Client: What surface of this target, a DUF3846 domain-containing protein from Lachnospiraceae, does my nanobody cover?

Target sequence: MVKTIKITTGNQISIVELLDWSLKEKAKAIGAEYLEVVRTKRMYDFFGDMVVMLIDDSGFAENKPVNPVASYFYGVDEHGGIIAGDILLGMERSPYNFPLKHPEAVKRLLMERFPSLWEV

Starting nanobody: QVQLQESGGGLEQPGGSLRLSCATSGVISSVFAMGWYRQAPGKQRELVATFILKIKITYADFVEGRFTISRDNAKNTVYLQMNGLRPEDTAVYYCHASGIDLERITEVNYWGQGTQVTVSS

Structure prediction before any mutation:
Amino acid sequence: MVKTIKITTGNQISIVELLDWSLKEKAKAIGAEYLEVVRTKRMYDFFGDMVVMLIDDSGFAENKPVNPVASYFYGVDEHGGIIAGDILLGMERSPYNFPLKHPEAVKRLLMERFPSLWEV
Amino acid sequence: QVQLQESGGGLEQPGGSLRLSCATSGVISSVFAMGWYRQAPGKQRELVATFILKIKITYADFVEGRFTISRDNAKNTVYLQMNGLRPEDTAVYYCHASGIDLERITEVNYWGQGTQVTVSS
């Protein structure tokens, strides 16, 4: 069992448990068939570490709802793109990714920095 | 904030054509989608056509190939070319934009004032 963070299109944040860190289990957690790993300068500046988003690479084509938190971290005002669908947070040490080391601390950081954002 | 202004509505005969225009102004860097909705009296507002990310176009089924959405990026203007007009196309047509509010990290929607399209029966 591994733990990480899921952020929904409805601005819900949760710590999720996956059976393992396989592609199958990560994709299942967000209802995706294939994943893309996204890291931006805004994410690095915010987290101070190699935190990445794992996204549905077909979410836009499949008309999934916009994910406002993911689109903010993507840099919608700088890159002109959005992220659609639910996402996971993970870590990257190129060329590999792995679950968050401290998902409780990362969730606390997000909730403290955006105290009015999250839906219960 | 984004401001939207429609023009080009009017009265037309069945089978006729109109071109609607929507000019945008304000802080447009966070806008990711623009399109057209319509609302007839006593009915719910419904999607007609939308651009997403300036590349993905979606039309409602009732359009049946009669309308075409387009844009002029230099003028920050989106158009709806309406051909083969029918009496059931009679409605107020609204320009719409979706964006991300970068301070609240939430999706926001902007609406124009609407332009009347009337197709005689």
């Amino acid at each position: 069992m591994v733990k990480t963070i899921k952020i929904t299109t409805g601005n819900q944040i949760s710590i999720v448990e996956l059976l393992d860190w396989s592609l199958k289990e990560k994709a299942k957690a967000i209802g995706a068939e294939y994943l893309e790993v996204v890291r931006t300068k805004r994410m690095y500046d915010f987290f101070g570490d190699m935190v990445v988003m794992l996204i549905d690479d077909s979410g836009f084509a499949e008309n999934k709802p916009v994910n406002p938190v993911a689109s903010y971290f993507y840099g919608v005002d700088e890159h002109g793109g959005i992220i659609a669908g639910d996402i996971l947070l993970g870590m990257e040490r190129s060329p590999y990714n792995f679950p968050l080391k401290h998902p409780e601390a990362v969730k606390r950081l997000l909730m403290e920095r955006f105290p009015s954002l999250w839906e219960v | 904030q984004v401001q939207l202004q429609e023009s080009g509505g009017g009265l037309e005969q069945p089978g006729g054509s109109l071109r609607l225009s929507c000019a945008t102004s304000g802080v447009i860097s966070s806008v990711f989608a623009m399109g057209w909705y319509r609302q007839a009296p006593g009915k719910q507002r419904e999607l007609v056509a939308t651009f997403i990310l300036k590349i993905k176009i979606t039309y409602a089924d009732f359009v049946e190939g009669r309308f075409t959405i387009s844009r002029d990026n230099a003028k920050n203007t989106v158009y709806l070319q309406m051909n083969g007009l029918r009496p059931e196309d009679t409605a107020v047509y609204y320009c719409h934009a979706s964006g991300i509010d970068l301070e609240r990290i939430t999706e926001v929607n902007y609406w124009g004032q609407g332009t009347q399209v009337t197709v005689s029966s």

Consultant: A largely nonpolar patch of helices and loops, which the nanobody reaches with all three CDRs. All structures and binding effects here are computed, and none is measured. Numbering runs sequentially along each chain, not by an antibody scheme. Each step mutates the template, meaning the best nanobody so far.

Client: Which way does binding move with Ile105Thr?

Consultant: Downward, in the prediction. Ile105 in CDR3 nestles among the target's Pro68, Val69, Tyr72, Phe114 and Leu117. Threonine is smaller and brings a hydroxyl into that greasy cluster, probably a poor trade, although the variant cannot be placed reliably. The starting design remains the template.

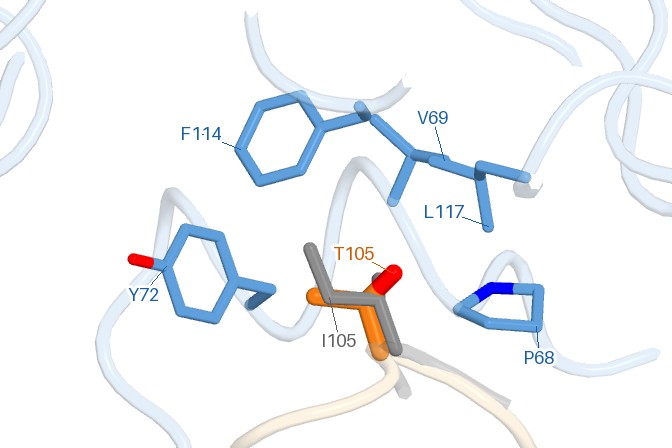
Ile105Thr laid onto the earlier pose near target Pro68, Tyr72 and Phe114, with the old side chain gray, the new one orange and target residues blue. Only one of the repeated predictions is pictured each time, with dashes for its possible hydrogen bonds; some don't hold up in repeat predictions, and the text doesn't count them.

Client: Lys56Ser: good idea or bad idea?

Consultant: Bad idea; predicted binding drops. Lys56 in CDR2 lies against target Phe60 and hydrogen-bonds to Asn63 and the backbones of Phe60 and Ala61. The variant's pose is uncertain, but serine is presumably too short for those jobs.

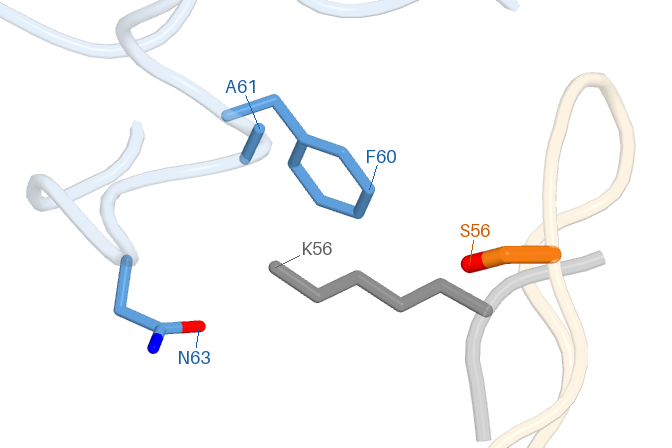
Lys56Ser beside target Phe60, Ala61 and Asn63.

Client: Sum up what Leu53Thr + Lys56Met does.

Consultant: Reduced binding is predicted, with no dependable pose. Leu53 in CDR2 normally rests on target Phe60, Gly81 and Ile82. Methionine keeps much of lysine's length but lacks its hydrogen-bonding amine. That could explain the decline, though the two mutations cannot be separated.

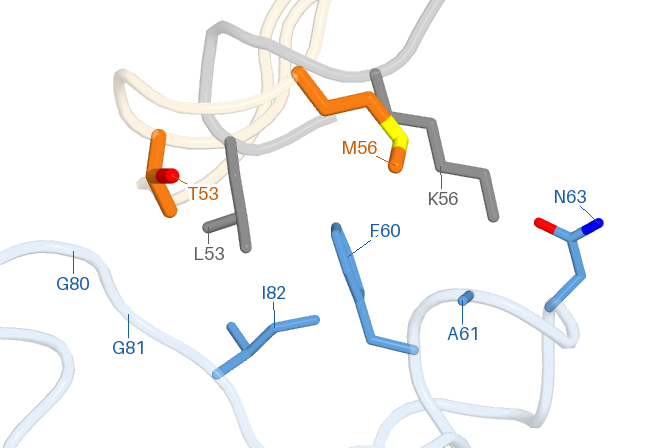
Leu53Thr + Lys56Met near target Phe60, Asn63 and Ile82.

Client: In which direction does Ser29Ile + Leu53Asn take binding?

Consultant: Modelled binding deteriorates. Ser29 in CDR1 only grazes target Val76 and Asp77, while asparagine at 53 replaces a nonpolar contact with an amide that needs hydrogen-bond partners. Without a trustworthy pose, either mutation could be responsible.

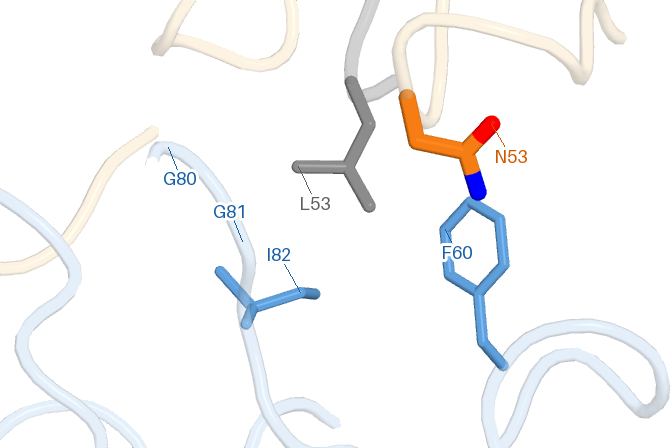
Leu53Asn laid onto the earlier pose near target Phe60, Gly81 and Ile82.

Client: Is Phe32Tyr + Glu107Ile a good idea?

Consultant: It is: predicted affinity rises, and this becomes the template. Tyr32 in CDR1 keeps phenylalanine's contacts with target Val66 and Ile82. In CDR3, Glu107 hardly reached target Val66 and Pro68, whereas isoleucine settles against both. The binder's Ile55 also gains contact with target Phe60. Replacing a charge beside nonpolar residues plausibly helps, but neither mutation is tested alone.

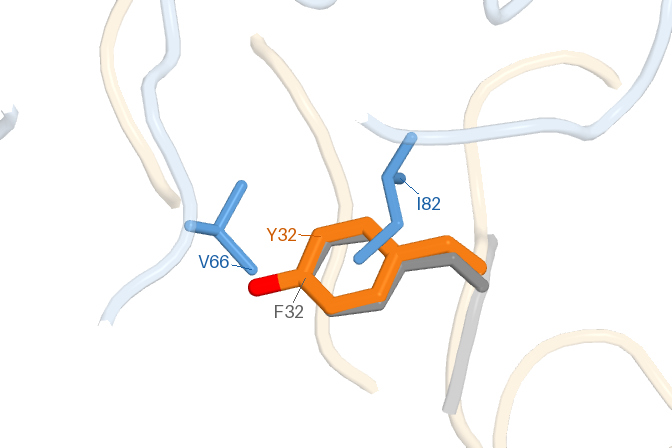
Phe32Tyr beside target Val66 and Ile82.

Client: What is the consequence of Ser30Arg + Ile107Val?

Consultant: Weaker predicted binding. Ser30 in CDR1 skims target Val76 and Asp77, and arginine merely brushes Asp77 despite the opposite charge. Val107 holds target Val66 but loses Pro68, and the binder's Ser29 loses a contact with Asp77. The shorter side chain at 107 may account for part of the loss.

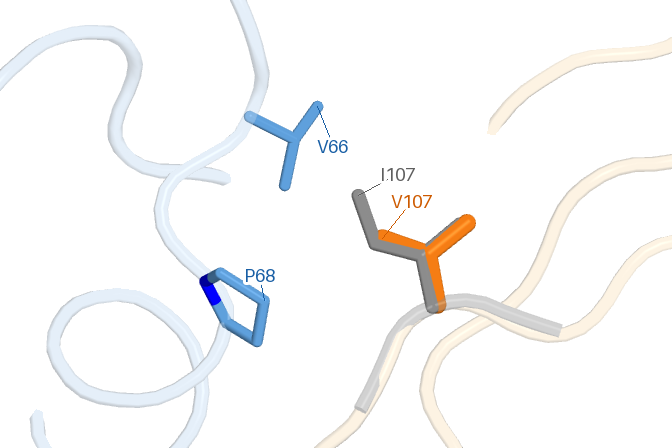
Ile107Val beside target Val66 and Pro68.

Client: Up or down for Ile52Leu + Lys56Asn?

Consultant: Down, as modelled. Leucine at CDR2 position 52 preserves the contact with target Phe60, but Asn56 has no lasting contact in place of lysine's network. The binder's Ile55 also leaves Phe60, and its Ile100 leaves target Ser71. Asparagine's short reach is the likelier culprit.

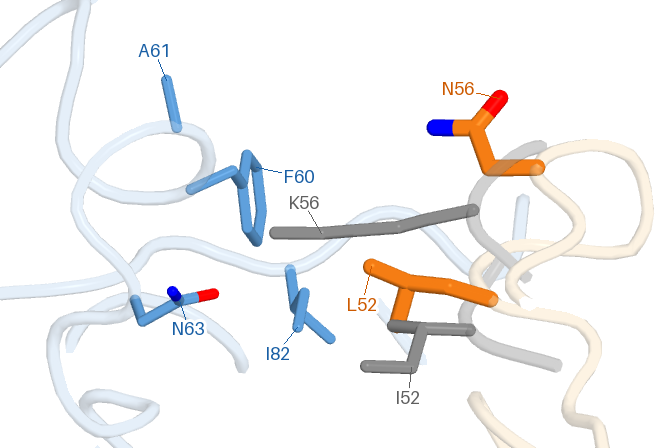
Ile52Leu + Lys56Asn near target Phe60, Ala61 and Asn63.

Client: Would Lys56Trp be a good idea?

Consultant: No, predicted binding drops sharply, and the pose becomes unreliable. A large ring might seem to suit target Phe60, but it probably cannot mimic a slender, flexible chain whose amine reaches Asn63 and the nearby backbone.

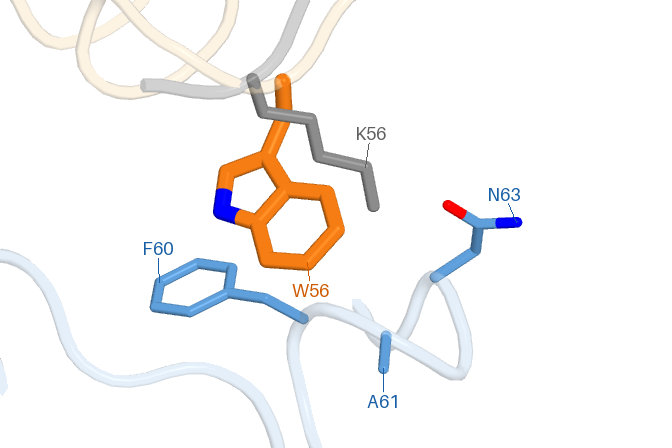
Lys56Trp beside target Phe60, Ala61 and Asn63.

Client: Summarise Ile100Thr + Ile107Val.

Consultant: Greatly reduced binding is expected. Ile100 in CDR3 contacts target Pro68, Ser71 and Val76, and Ile107 shares Pro68. Trimming both likely weakens one continuous nonpolar contact, though there is no firm pose to confirm it.

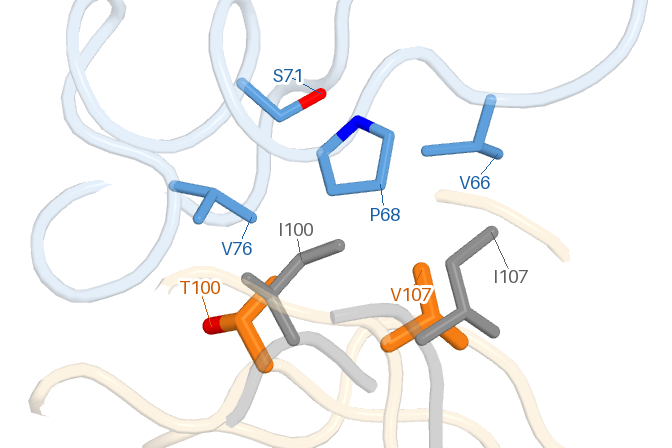
Ile100Thr + Ile107Val near target Val66, Pro68, Ser71 and Val76.

Client: Which way does Leu53Ser move things?

Consultant: Upward: predicted binding improves, making this the template. Serine still touches target Phe60, and exchanges leucine's nonpolar contacts with Gly81 and Ile82 for hydrogen bonds to the backbones of Gly80 and Ile82. That apparently outweighs the binder's Ile100 losing target Ser71. A very small polar group seems to suit this loop. The earlier threonine and asparagine are bulkier, and each came with another mutation.

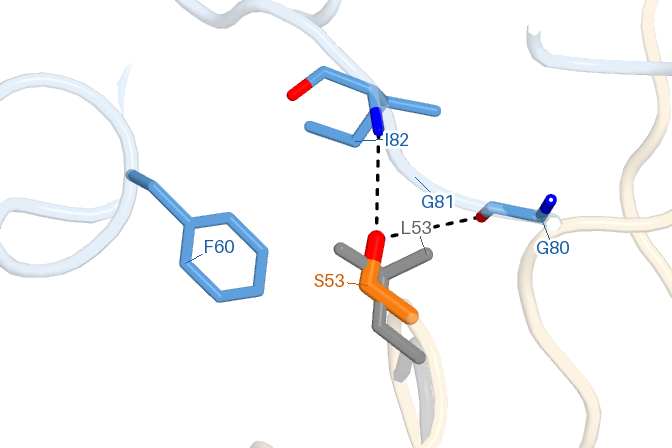
Leu53Ser beside target Phe60, Gly80, Gly81 and Ile82.

Client: Good idea or bad, Val31Glu?

Consultant: Bad; computed affinity falls steeply. Val31 in CDR1 has only a glancing contact with target Gly80, and the variant has no credible pose, so contacts don't explain the size of the drop. Repulsion from the target's nearby Asp77 and Glu78 is one possibility.

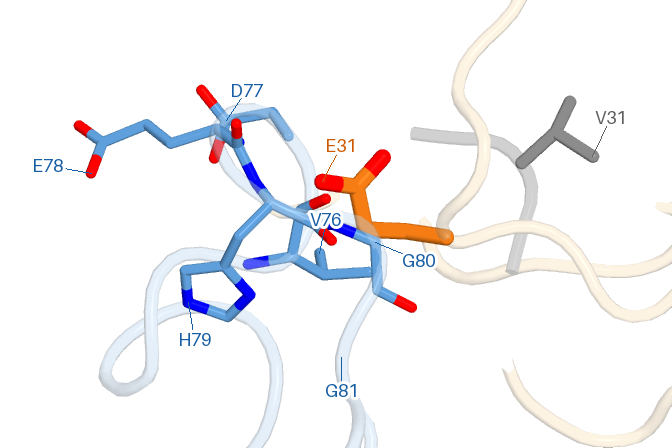
Val31Glu laid onto the earlier pose near target Asp77, Glu78 and Gly80.

Client: What does Tyr32Asn + Ile107Ser amount to?

Consultant: Much weaker predicted binding, with the placement left in doubt. Tyr32 covers target Val66 and Ile82, while Ile107 covers Val66 and Pro68. Two small polar replacements would presumably leave that nonpolar patch poorly covered.

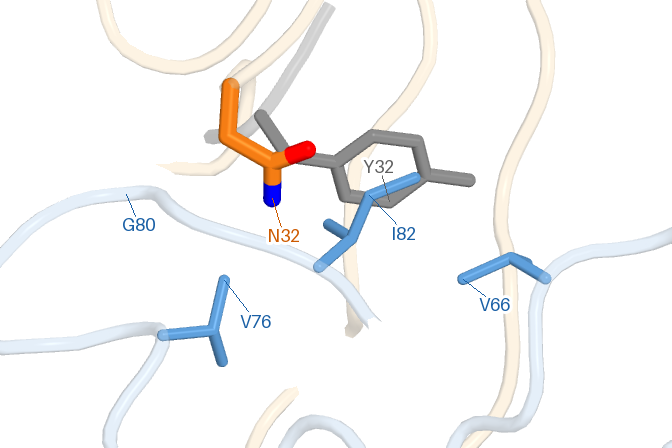
Tyr32Asn near target Val66 and Ile82.

Client: And the direction for Ile100Gln + Ile107Phe?

Consultant: Steeply downward in the prediction. Both isoleucines lean on target Pro68, with Ile100 also meeting Val76 and Ile107 meeting Val66. Glutamine adds polarity and phenylalanine adds bulk. Either might spoil the fit, and no convincing pose emerges to distinguish them.

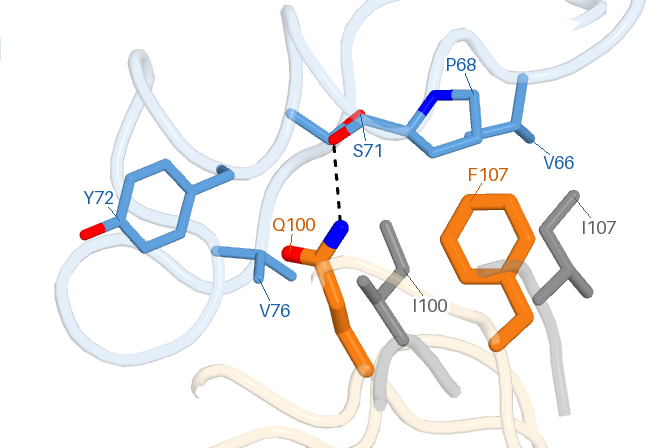
Ile100Gln + Ile107Phe near target Val66, Pro68 and Val76.

Client: Is Ser30Thr a good idea or a bad one?

Consultant: Neither, really. Predicted binding holds about steady. In this template Ser30 sits against target Asp77, and threonine does likewise, though the binder's Ser29 loses its contact there. The extra methyl seems to add little, so serine stays.

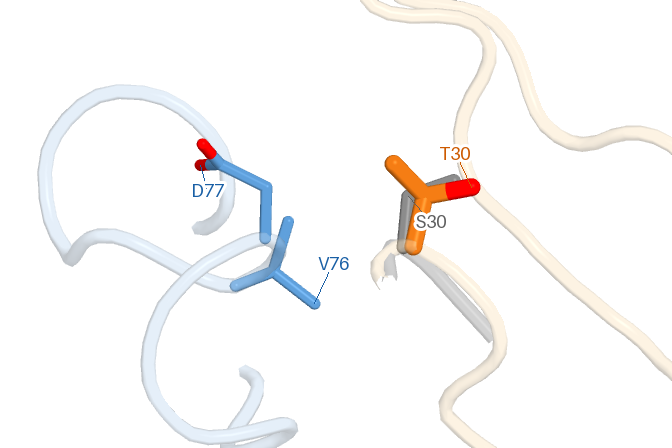
Ser30Thr beside target Val76 and Asp77.

Client: Give me the upshot of Ser53Val + Ile107Leu.

Consultant: Reduced binding, by prediction. Leu107 retains target Val66 and Pro68. Val53 only touches target Gly80, giving up Phe60 and both backbone hydrogen bonds. That points to the missing hydroxyl, although leucine's different shape could contribute.

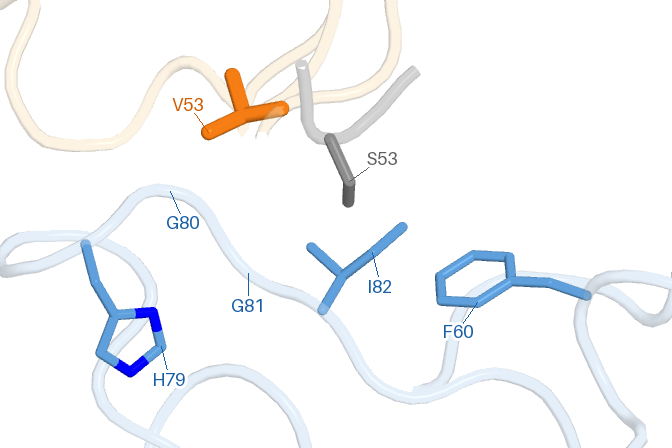
Ser53Val near target Phe60, Gly80 and Ile82.

Client: Where does Tyr32His + Ile105Leu send binding?

Consultant: Downward, as computed. His32 keeps target Ile82 but loses Val66. Leu105 retains the backbone hydrogen bond that Ile105 now makes to target Asn11, along with contacts to Val69, Tyr72 and Phe114, but loses Pro68 and Leu117. Elsewhere, the binder's Ser29 and Ile100 lose target Asp77 and Val76, respectively. A new hydrogen bond from the binder's Arg104 backbone to target Ser116 apparently cannot compensate.

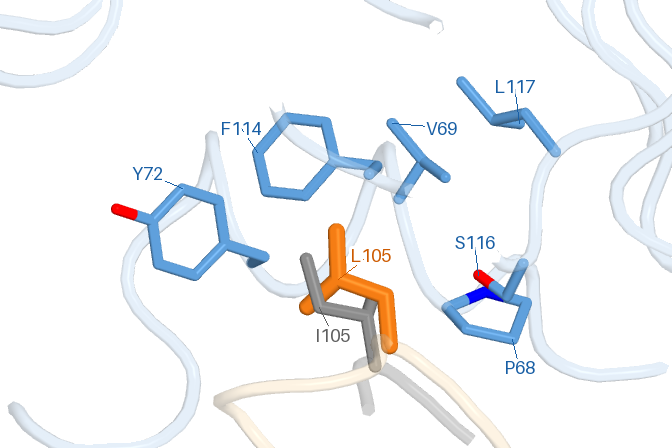
Ile105Leu among target Pro68, Val69, Tyr72, Phe114 and Leu117.

Client: Ile105Pro: good idea or bad idea?

Consultant: Good idea; predicted affinity rises greatly, and this becomes the template. Proline keeps target Pro68, Val69 and Phe114, and its backbone hydrogen-bonds to Ser116 as well as Asn11. It gives up Tyr72 and Leu117, and the binder's Ser29 loses target Asp77, so broader contact is not the explanation. The ring may hold CDR3 in a shape suited to those bonds while staying nonpolar, a combination neither threonine nor leucine offers.

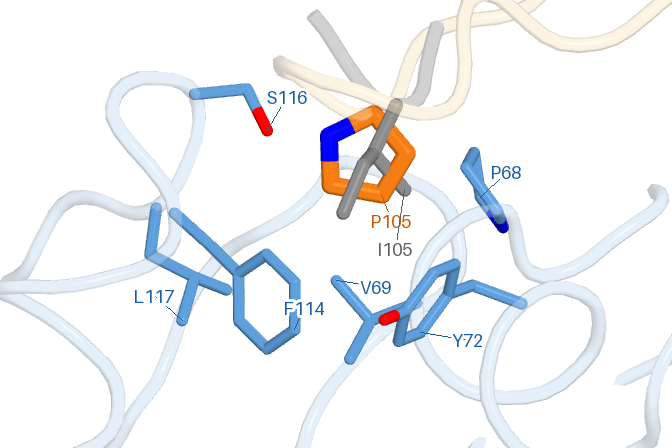
Ile105Pro near target Pro68, Val69, Phe114 and Ser116.

Client: What is the net effect of Ile55Leu?

Consultant: Essentially unaltered binding is predicted. Ile55 in CDR2 touches target Phe60, while leucine makes no persistent contact. That contact therefore seems dispensable, and the template keeps isoleucine.

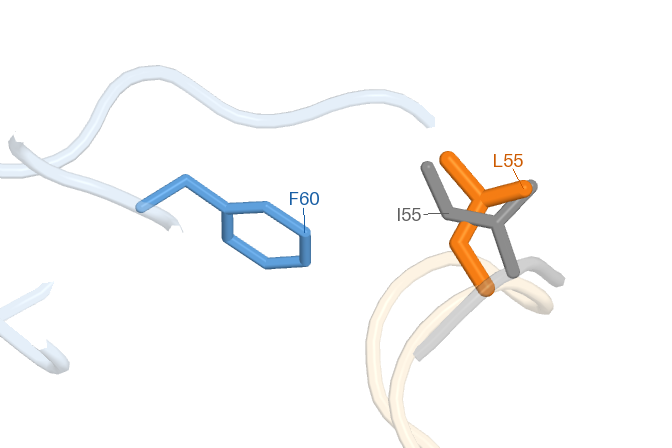
Ile55Leu beside target Phe60.

Client: Which design comes out best overall?

Consultant: The one carrying Phe32Tyr + Leu53Ser + Ile105Pro + Glu107Ile. It is predicted to bind far better than the starting nanobody, and its interface is modelled with confidence.

Final nanobody: QVQLQESGGGLEQPGGSLRLSCATSGVISSVYAMGWYRQAPGKQRELVATFISKIKITYADFVEGRFTISRDNAKNTVYLQMNGLRPEDTAVYYCHASGIDLERPTIVNYWGQGTQVTVSS

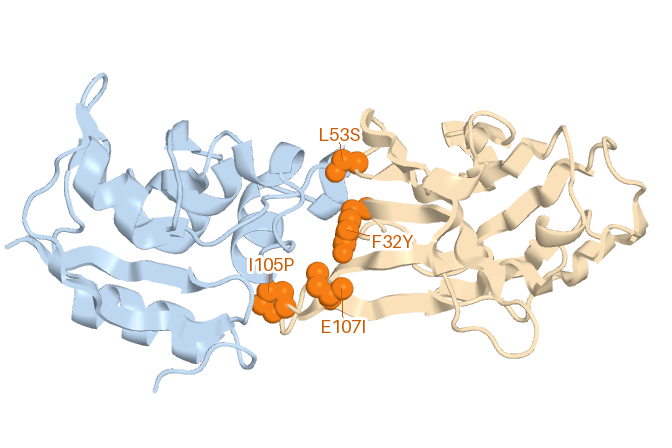
The whole final complex, with the target pale blue, the binder pale orange and side chains that differ from the start as orange spheres.

Client: So what does this target want from a binder?

Consultant: The predictions favor nonpolar cover with a few well-placed hydrogen bonds. In CDR2, they favor Lys56, long enough to lie along target Phe60 and bond to its backbone and to Asn63. Beside it, Ile52 adds cover for Phe60, and little Ser53 bonds to the target's Gly80 backbone. They also favor an aromatic ring at binder position 32, over target Val66 and Ile82, and isoleucines at 100 and 107, against target Val76 and the Val66 and Pro68 pair, respectively.

The largest predicted gain comes from Pro105, which fits against target Pro68, Val69 and Phe114. In that design, the backbone of binder residues 103 to 105 hydrogen-bonds to target Arg113, Ser116 and Asn11, while the binder's Leu102 meets target Tyr72 and Asp77.

The predictions disfavor replacing Lys56, putting glutamate at 31 or putting threonine at 105. Smaller or more polar residues at 32, 100 and 107 also look unfavorable, though that evidence comes from paired mutations. Conservative swaps at binder positions 30 and 55 are predicted to make little difference.